Sequence edits in a nanobody designed against citrate lyase acyl carrier protein 2

The target is citrate lyase acyl carrier protein 2 from Enterobacteriaceae.

Target sequence: MKIIKDALAGTLESSDVMIRIGPSSEPGIRLELESLVKQQFGAAIEQVVRETLAKLGVERALVSVDDKGALECILRARVQAAALRAAEQTEIQWSAL

Starting nanobody, numbered sequentially along the chain: DVQLVESGGGLVNPGGSLRLSCAASGRDSSSYVMGWFRQAPGKEREFVVAIGLFGRTYDAVSLEGRFTISRDNAKNTVYLQINSLRPEDTAVYYCASGEPVDTSGVYRPEPYDYWGQGTLVTVSS

Here is the predicted structure of the unmutated complex.
């Protein structure tokens, strides 16, 4: 999956997370993390983001995470949504499947 | 090779304004955190302001919003706008670049792996 444009998913509301994904001119995933719980959970949040993108086959991207205490399932869903939007991969995998 | 070259320093009057530039090469500045630090004679290097991914900015609260960072991706250049200059702003200003990490690291010099040579700003008293 190739990231071709900037995209967002989520909100900055309590118990949610805002994910922004955009194209990278350099290889790899570059991740910027802000979280209300980053002292205790920052590594786990980063791992979920990286694992989710790896499962989608994203090999290069810029990623910004602004976490307001989201559950892992919410975080995973927001990363998936942002990545699919940024790759314009919505029509076949989202619709009627 | 990553290089950061600051320019725009000089002598200014109190209350004046100045814009510093940091031209980056060997690294796409939009993929990294780009920061400005300053060092007055006899003092430790102090965080001023930074810009991260997607234009997210990081400010030193003690500087009261007088320092604004921006980035021109087409020129691979970062700017520092300094307003309402005071004599205590006299320092060598350094541009720095580092991997985007958790936001607590942005305010410290250690996570930045490349540094410019600095440009001197002198505010007459």
């Amino acid at each position: 999956m190739k990231i071709i444009k900037d995209a967002l998913a989520g909100t900055l509301e309590s118990s949610d997370v805002m994910i922004r994904i955009g194209p990278s001119s350099e290889p790899g995933i570059r991740l910027e993390l802000e979280s209300l719980v980053k002292q205790q959970f920052g590594a786990a949040i980063e791992q979920v983001v990286r694992e989710t993108l790896a499962k989608l086959g994203v090999e290069r991207a810029l990623v910004s995470v602004d976490d307001k205490g989201a559950l892992e399932c919410i975080l995973r869903a927001r990363v998936q949504a942002a990545a699919l939007r940024a790759a314009e991969q919505t029509e076949i995998q989202w619709s009627a499947l | 090779d990553v290089q950061l070259v600051e320019s725009g320093g000089g002598l200014v009057n109190p209350g004046g304004s100045l814009r510093l530039s940091c031209a980056a090469s060997g690294r796409d500045s939009s993929s990294y955190v780009m920061g400005w630090f300053r060092q007055a004679p006899g003092k430790e290097r102090e965080f001023v302001v930074a810009i991260g991914l997607f234009g997210r900015t990081y400010d030193a609260v003690s500087l009261e919003g007088r320092f604004t960072i921006s980035r021109d991706n087409a020129k691979n250049t970062v700017y520092l706008q300094i307003n309402s200059l005071r004599p205590e702003d006299t320092a060598v200003y350094y541009c720095a670049s580092g991997e985007p990490v958790d936001t607590s690291g942005v305010y410290r010099p250690e996570p930045y792996d490349y540094w410019g040579q600095g440009t001197l700003v002198t505010v007459s008293s």

All structures and binding outcomes described here are computed predictions rather than measurements.

1. The first variant changes nanobody serine 31 to alanine, tyrosine 58 to phenylalanine and proline 109 to glutamate, in the binding loops CDR1, CDR2 and CDR3 respectively. Its predicted interface is better than that of the starting design. Where Ser31 only grazes the target, Ala31 rests against target Glu26 and makes a backbone hydrogen bond to target Arg30, which loses its bond to nanobody Tyr32. Phe58 lacks the hydroxyl to bond with target Glu32, and position 109 makes no lasting contact in either form. No single edit can be credited, and all three pass into the working design.

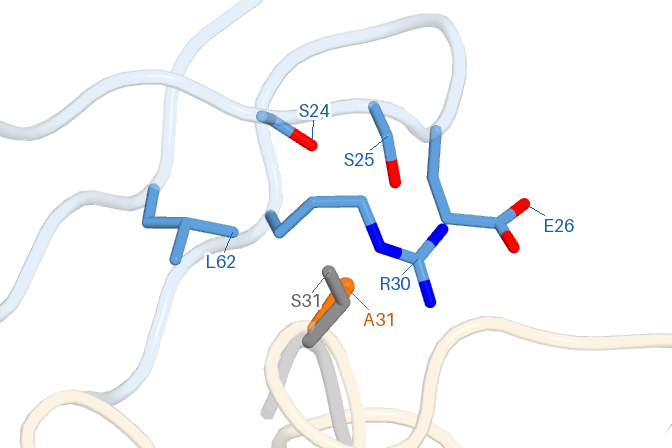
Serine 31 to alanine near target Glu26 and Arg30, with the old side chain in gray, the new one in orange and target residues in blue. Only one of the repeated predictions is pictured each time, with dashes for its possible hydrogen bonds; only those that persist from model to model count as bonds in the text.

2. Once the CDR2 edit phenylalanine 54 to aspartate is in the sequence, predicted affinity is far lower. Phe54 lies across target Asp6 and two stretches of strand, Arg20 to Gly22 and Leu62 to Ser64, whereas the variant cannot be placed reliably on the target. A short, charged side chain probably fails to cover this partly nonpolar patch and is costly to withdraw from water.

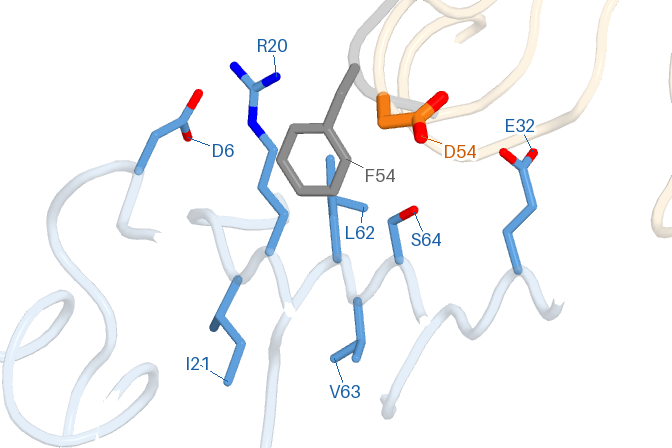
Phenylalanine 54 to aspartate, overlaid on the earlier pose, with target Asp6, Arg20 and Leu62.

3. For phenylalanine 54 to tyrosine, computed binding is lower. Tyr54 hydrogen-bonds to the backbone of target Gly22 and Leu62 but no longer packs against Asp6, Ile21 or Val63. Among other shifts, nanobody Asp102 loses its salt bridge to target Lys38. Accommodating the hydroxyl seems to cost more in ring packing than the new bonds return.

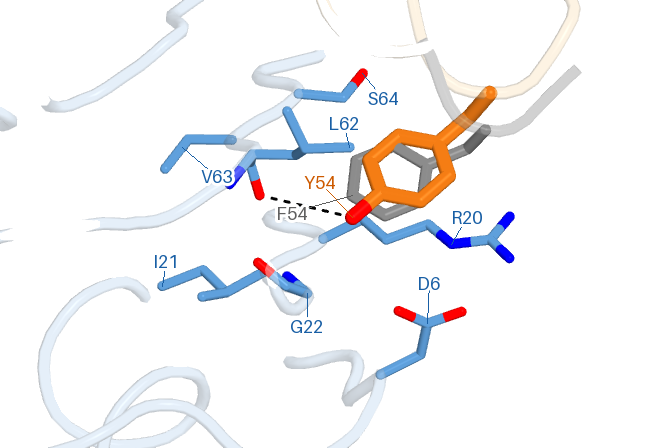
Phenylalanine 54 to tyrosine, with target Arg20, Gly22, Leu62 and Ser64.

4. The variant with proline 111 to serine, in CDR3, looks about level with the working design in the predictions. Neither residue engages the target steadily, which fits the result, although nanobody Asp102 stops packing against target Lys38. Proline is retained.

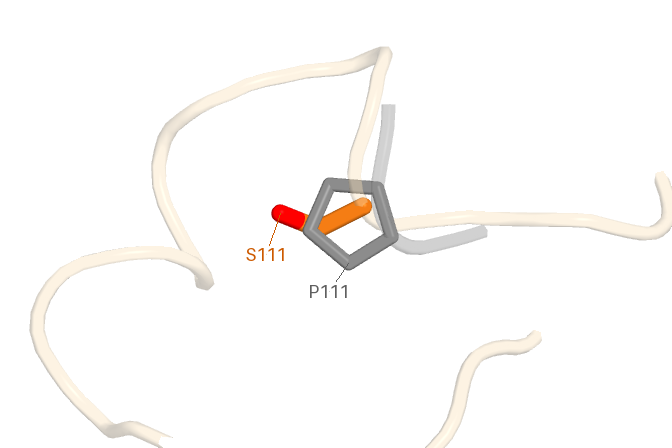
Proline 111 to serine, with no target residue near enough to be drawn.

5. For predicted binding, phenylalanine 54 to leucine is detrimental. Leucine still meets target Arg20, Ile21, Leu62 and Val63 but gives up Asp6, Gly22 and Ser64, and nanobody Asp28 and Tyr32 lose their hydrogen bonds to target Glu26. Hydrophobicity alone appears insufficient here, since a smaller, branched side chain covers less of the patch than a flat ring.

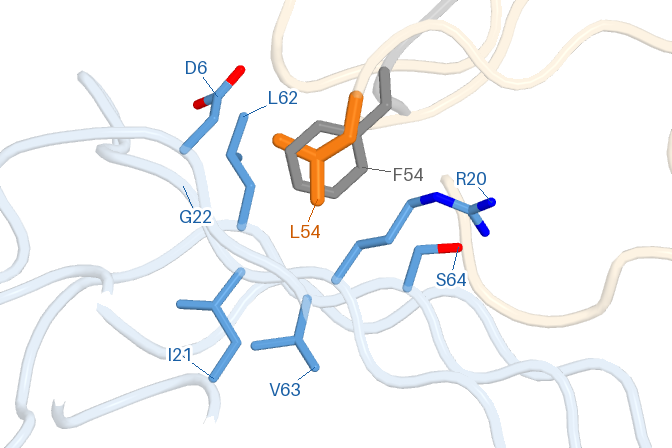
Phenylalanine 54 to leucine, with target Arg20, Ile21, Leu62 and Val63.

6. This variant combines serine 30 to lysine and tyrosine 32 to phenylalanine in CDR1 with phenylalanine 54 to tyrosine in CDR2. Its modelled interface is far worse than that of the working design, and no dependable pose emerges. Beforehand, Ser30 only brushes target Leu62, while Tyr32 makes a hydrogen bond to target Glu26 that a phenylalanine side chain cannot supply. Tyr54 is already unfavorable alone, and the CDR1 edits apparently deepen the loss, though their shares cannot be separated.

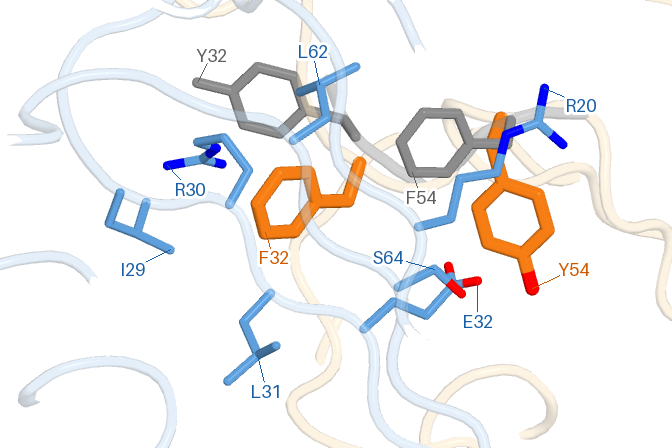
Phenylalanine 54 to tyrosine and tyrosine 32 to phenylalanine, overlaid on the earlier pose, with target Arg20, Arg30 and Leu62.

7. With proline 100 to isoleucine in CDR3, affinity is expected to be higher. Pro100 sits against target Arg30 and Glu32, yet Ile100 only skims Leu31 and Glu32. The gains lie elsewhere: nanobody Tyr32 recovers its hydrogen bond to target Arg30, nanobody Glu99 packs against the same arginine, and nanobody Leu53 reaches target Leu31, although the nanobody's Ala31 and Thr103 lose contacts. Removing proline's backbone constraint may let the loop settle better along the target strand. The edit joins the working design.

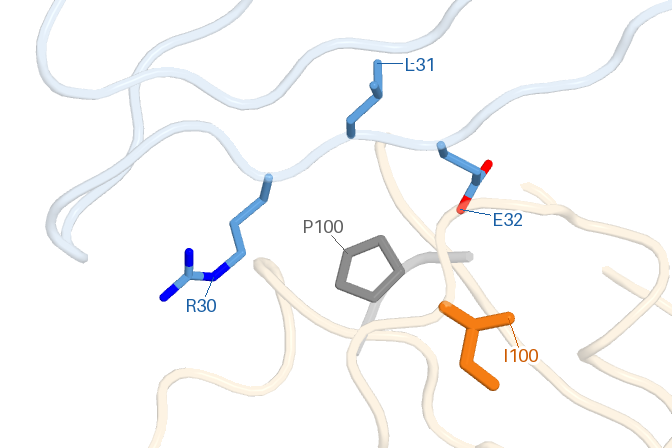
Proline 100 to isoleucine, with target Arg30, Leu31 and Glu32.

8. For arginine 56 to lysine, in CDR2, modelled binding holds roughly steady. Arg56 forms a salt bridge with target Glu34, whereas lysine keeps the positive charge but finds no persistent partner. The bridge therefore seems to contribute little, as is common for ion pairs that compete with water. Arginine stays.

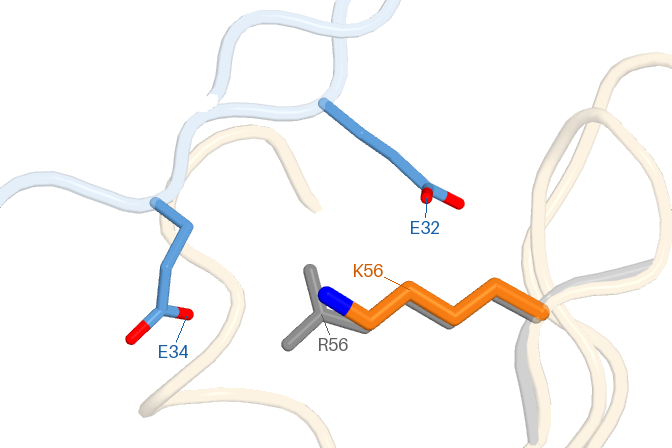
Arginine 56 to lysine, with target Glu32 and Glu34.

9. The variant with aspartate 102 to tryptophan, in CDR3, looks like an improvement in predicted binding. Asp102 packs and pairs with target Lys38, while Trp102 spreads from target strand residues Leu33, Glu34 and Ser35 to helix residues Lys38 and Gly42. Nanobody Val101 also gains packing against target Leu33, and nanobody Ser104 a hydrogen bond to target Lys38. Covering the surface between strand and helix with a broad ring plausibly outweighs the lost salt bridge. The edit is carried forward.

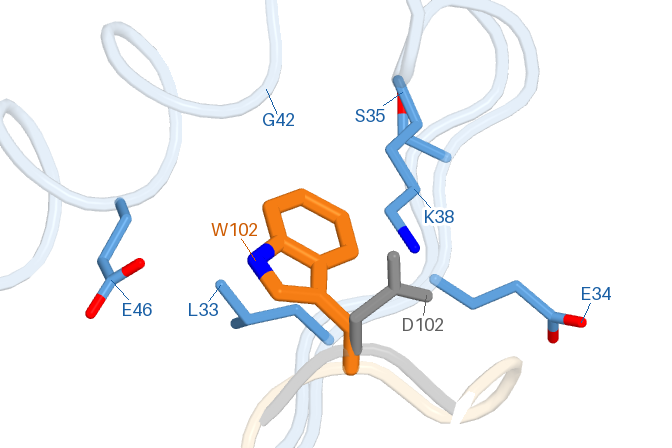
Aspartate 102 to tryptophan, with target Leu33, Ser35, Lys38 and Gly42.

10. Tyrosine 32 to arginine in CDR1, together with tryptophan 102 to tyrosine and threonine 103 to lysine in CDR3, is detrimental to computed binding. Arg32 forfeits hydrogen bonds to target Glu26 and Arg30 and brings its positive charge close to the latter, while nanobody Asp28 ends up near the like-charged target Glu26. Tyr102 bonds to the backbone of target Ala43 but covers less than tryptophan. Lys103 adds a salt bridge to target Asp66 and a hydrogen bond to target Ser64. Repulsion and reduced packing may outweigh these gains, but no edit is tested alone.

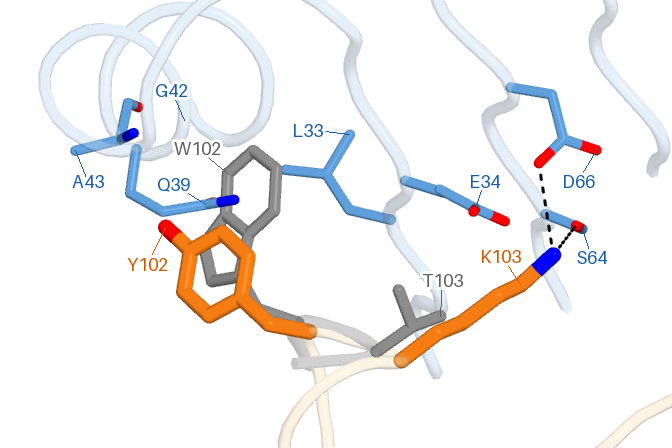
Tryptophan 102 to tyrosine and threonine 103 to lysine, with target Leu33, Ala43, Ser64 and Asp66.

11. Phenylalanine 54 to leucine is tried again, now alongside Ile100 and Trp102, and the predicted interface is far worse than that of the working design. As before, leucine gives up target Asp6, Gly22 and Ser64. The CDR3 edits do not appear to compensate for the missing ring, though the contacts do not explain why the penalty is larger this time.

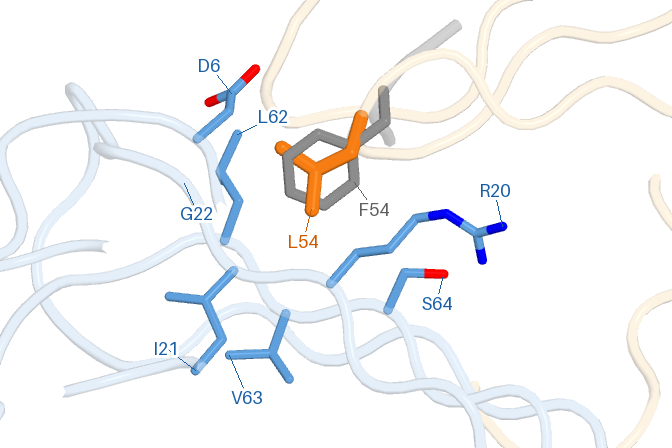
Phenylalanine 54 to leucine, with target Asp6, Arg20, Gly22, Leu62 and Ser64.

12. Once valine 101 to threonine is introduced into CDR3, computed affinity is essentially unchanged. Threonine keeps both the packing and the backbone-to-backbone hydrogen bond with target Leu33, although it and nanobody Leu53 no longer rest against target Leu31. Its similar branched shape probably preserves the pairing of the two backbones. The working design keeps valine.

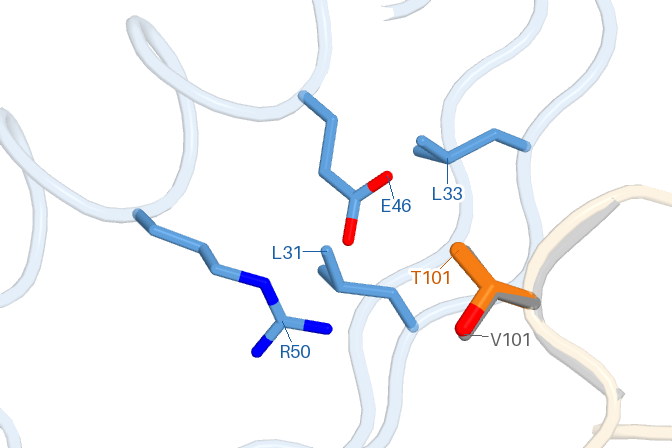
Valine 101 to threonine, with target Leu31, Leu33, Glu46 and Arg50.

13. For glycine 52 to valine, in CDR2, predicted binding is far lower. A glancing contact with target Glu32 becomes direct packing, which does not itself account for the loss. One possibility is that a branched side chain crowds or strains the loop that presents nanobody Leu53 and Phe54.

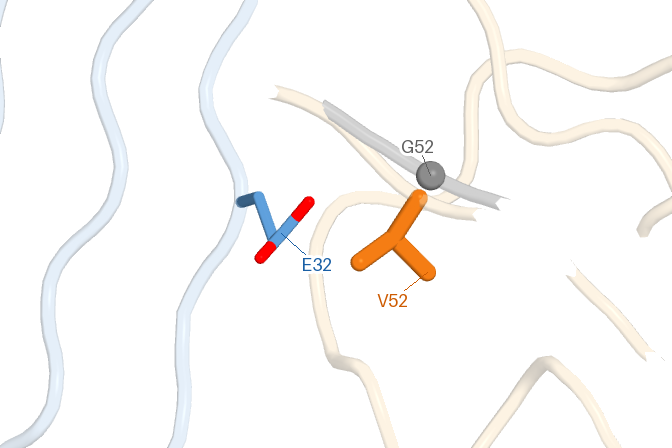
Glycine 52 to valine, with target Glu32.

14. The variant combining aspartate 28 to asparagine in CDR1 with phenylalanine 54 to tryptophan and arginine 56 to serine in CDR2 looks like a large step backward in the predictions. In the working design, Asp28 hydrogen-bonds to target loop residues Ser25 and Glu26, Phe54 covers its strand patch, and Arg56 pairs with target Glu34. The variant's placement is too uncertain to show which contacts survive, so the loss cannot be assigned to one edit.

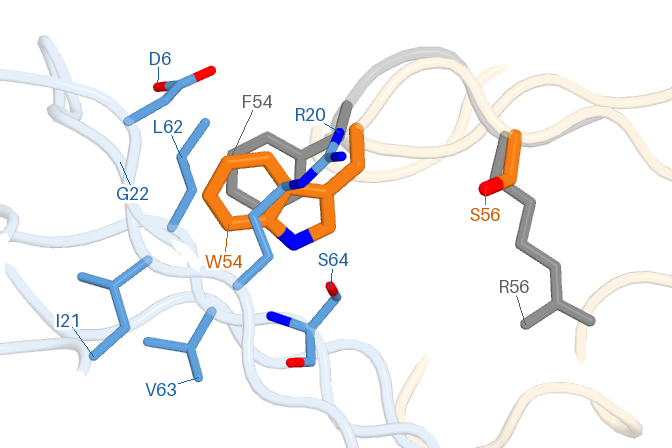
Phenylalanine 54 to tryptophan and arginine 56 to serine, overlaid on the earlier pose, with target Asp6, Arg20 and Leu62.

15. For modelled binding, phenylalanine 54 to tryptophan alone is about neutral. Trp54 covers the same residues and adds a hydrogen bond to target Asp6. Nanobody Trp102 gains contacts with target Ile45 and Glu46, while nanobody Leu53 loses those with target Arg30 and Leu31. The patch thus appears to accept a larger ring, suggesting that the preceding loss involves the other edits or their combination with this one. Phenylalanine is retained.

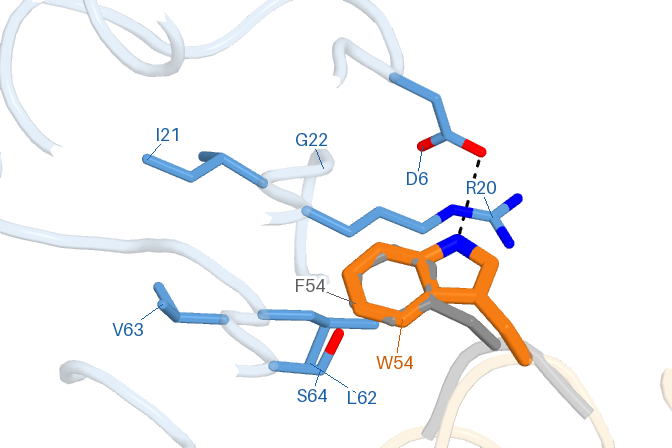
Phenylalanine 54 to tryptophan, with target Asp6, Arg20, Ile21 and Val63.

16. With leucine 53 to arginine, phenylalanine 54 to leucine and arginine 56 to tyrosine, all in CDR2, the computed interface is far worse than that of the working design. Leu53 ordinarily nestles against target Arg30, Leu31, Glu32 and Leu62, but the variant yields no trustworthy arrangement. An arginine there might be repelled by target Arg30, although Leu54 alone already produces a large loss.

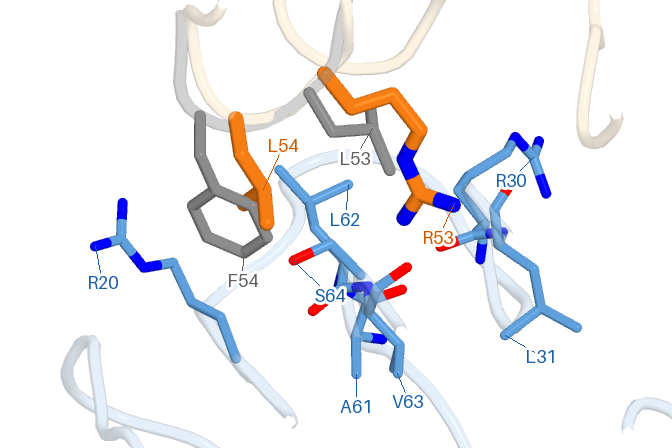
Leucine 53 to arginine and phenylalanine 54 to leucine, overlaid on the earlier pose, with target Arg20, Arg30, Leu31 and Leu62.

17. Once serine 104 to aspartate is in CDR3, affinity is predicted to be lower. Ser104 hydrogen-bonds to target Lys38, whereas Asp104, despite its complementary charge, makes only faint contact with target Ser35 and Leu36. Nanobody Glu99 and Ile100 gain contacts with target Leu31, but nanobody Val101 and Trp102 lose packing along target Leu33 to Ser35. The loop seems to shift into a less favorable fit.

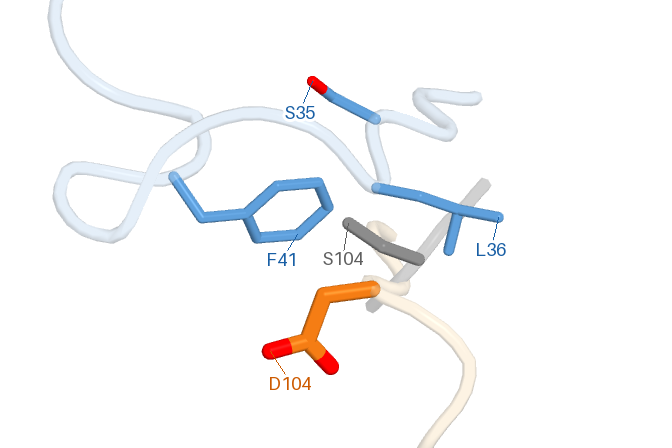
Serine 104 to aspartate, with the earlier nanobody overlaid on the new pose, near target Ser35, Leu36 and Phe41.

18. For phenylalanine 54 to glutamate, computed binding is far lower, and no bound geometry can be assigned with confidence. Glutamate reaches further than aspartate, yet neither that length nor the nearby target Arg20 rescues it. A carboxylate again seems unable to replace the ring's broad contact with the target strands.

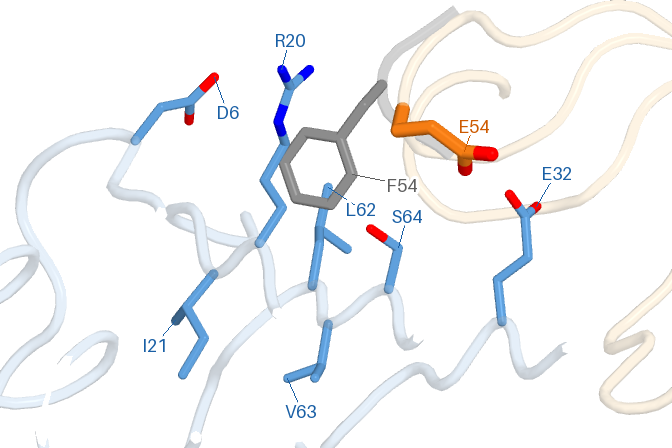
Phenylalanine 54 to glutamate, overlaid on the earlier pose, with target Asp6, Arg20 and Leu62.

19. The variant with phenylalanine 58 to valine, in CDR2, looks like a step backward in predicted binding. Phe58 makes only marginal contact with target Glu32, and Val58 makes none that persists. So small a difference hardly explains the result, although the ring may help support the nanobody's own loops. Phenylalanine stays.

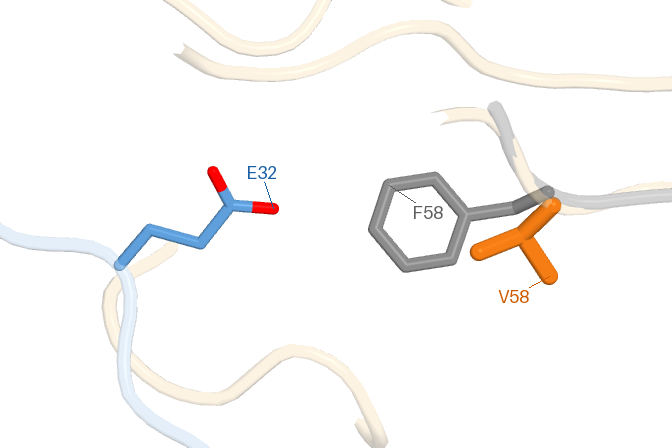
Phenylalanine 58 to valine, with target Glu32.

The best design overall is variant 9, which carries serine 31 to alanine, tyrosine 58 to phenylalanine, proline 100 to isoleucine, aspartate 102 to tryptophan and proline 109 to glutamate. It is predicted to bind far better than the starting nanobody, and its interface is modelled with confidence.

Final sequence: DVQLVESGGGLVNPGGSLRLSCAASGRDSSAYVMGWFRQAPGKEREFVVAIGLFGRTFDAVSLEGRFTISRDNAKNTVYLQINSLRPEDTAVYYCASGEIVWTSGVYREEPYDYWGQGTLVTVSS

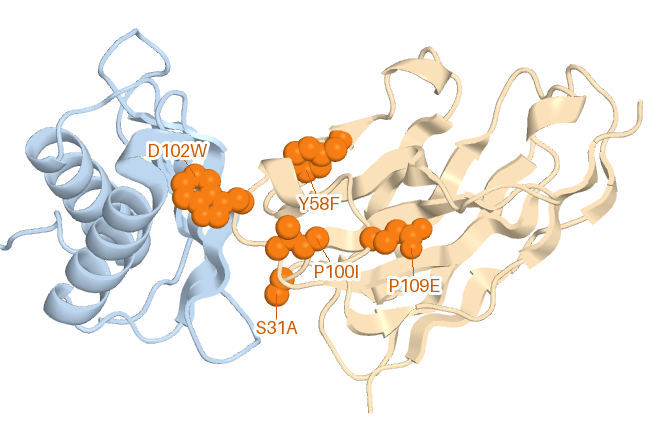
The whole final complex, with the target in pale blue, the nanobody in pale orange and side chains that differ from the start as orange spheres.

Against this target, the predictions favor a binder with two aromatic anchors. Position 54 is best served by phenylalanine, or about equally by tryptophan, lying across the target strands around Ile21 and Val63. Position 102 favors tryptophan over aspartate, spanning target Leu33 and the helix bearing Lys38. On either side of it, nanobody residues 101 and 103 pair their backbones with target Leu33. Valine or threonine serves at 101, and isoleucine is preferred to proline at 100.

Around these anchors, the favored design keeps a nonpolar Leu53 against the target strands and several polar partners: nanobody Asp28 and Tyr32 for target Glu26, nanobody Glu99 for target Arg30, and nanobody Ser104 for target Lys38. Of these, only Ser104 is tested by a single edit. The salt bridge from nanobody Arg56 appears dispensable, at least when lysine takes its place.

The predictions disfavor acidic residues, leucine and tyrosine at nanobody position 54, and aspartate at 104. They also disfavor valine in place of Gly52 or Phe58, even though both scarcely meet the target. More tentatively, since the evidence comes from combined edits, they argue against placing positive charge beside target Arg30.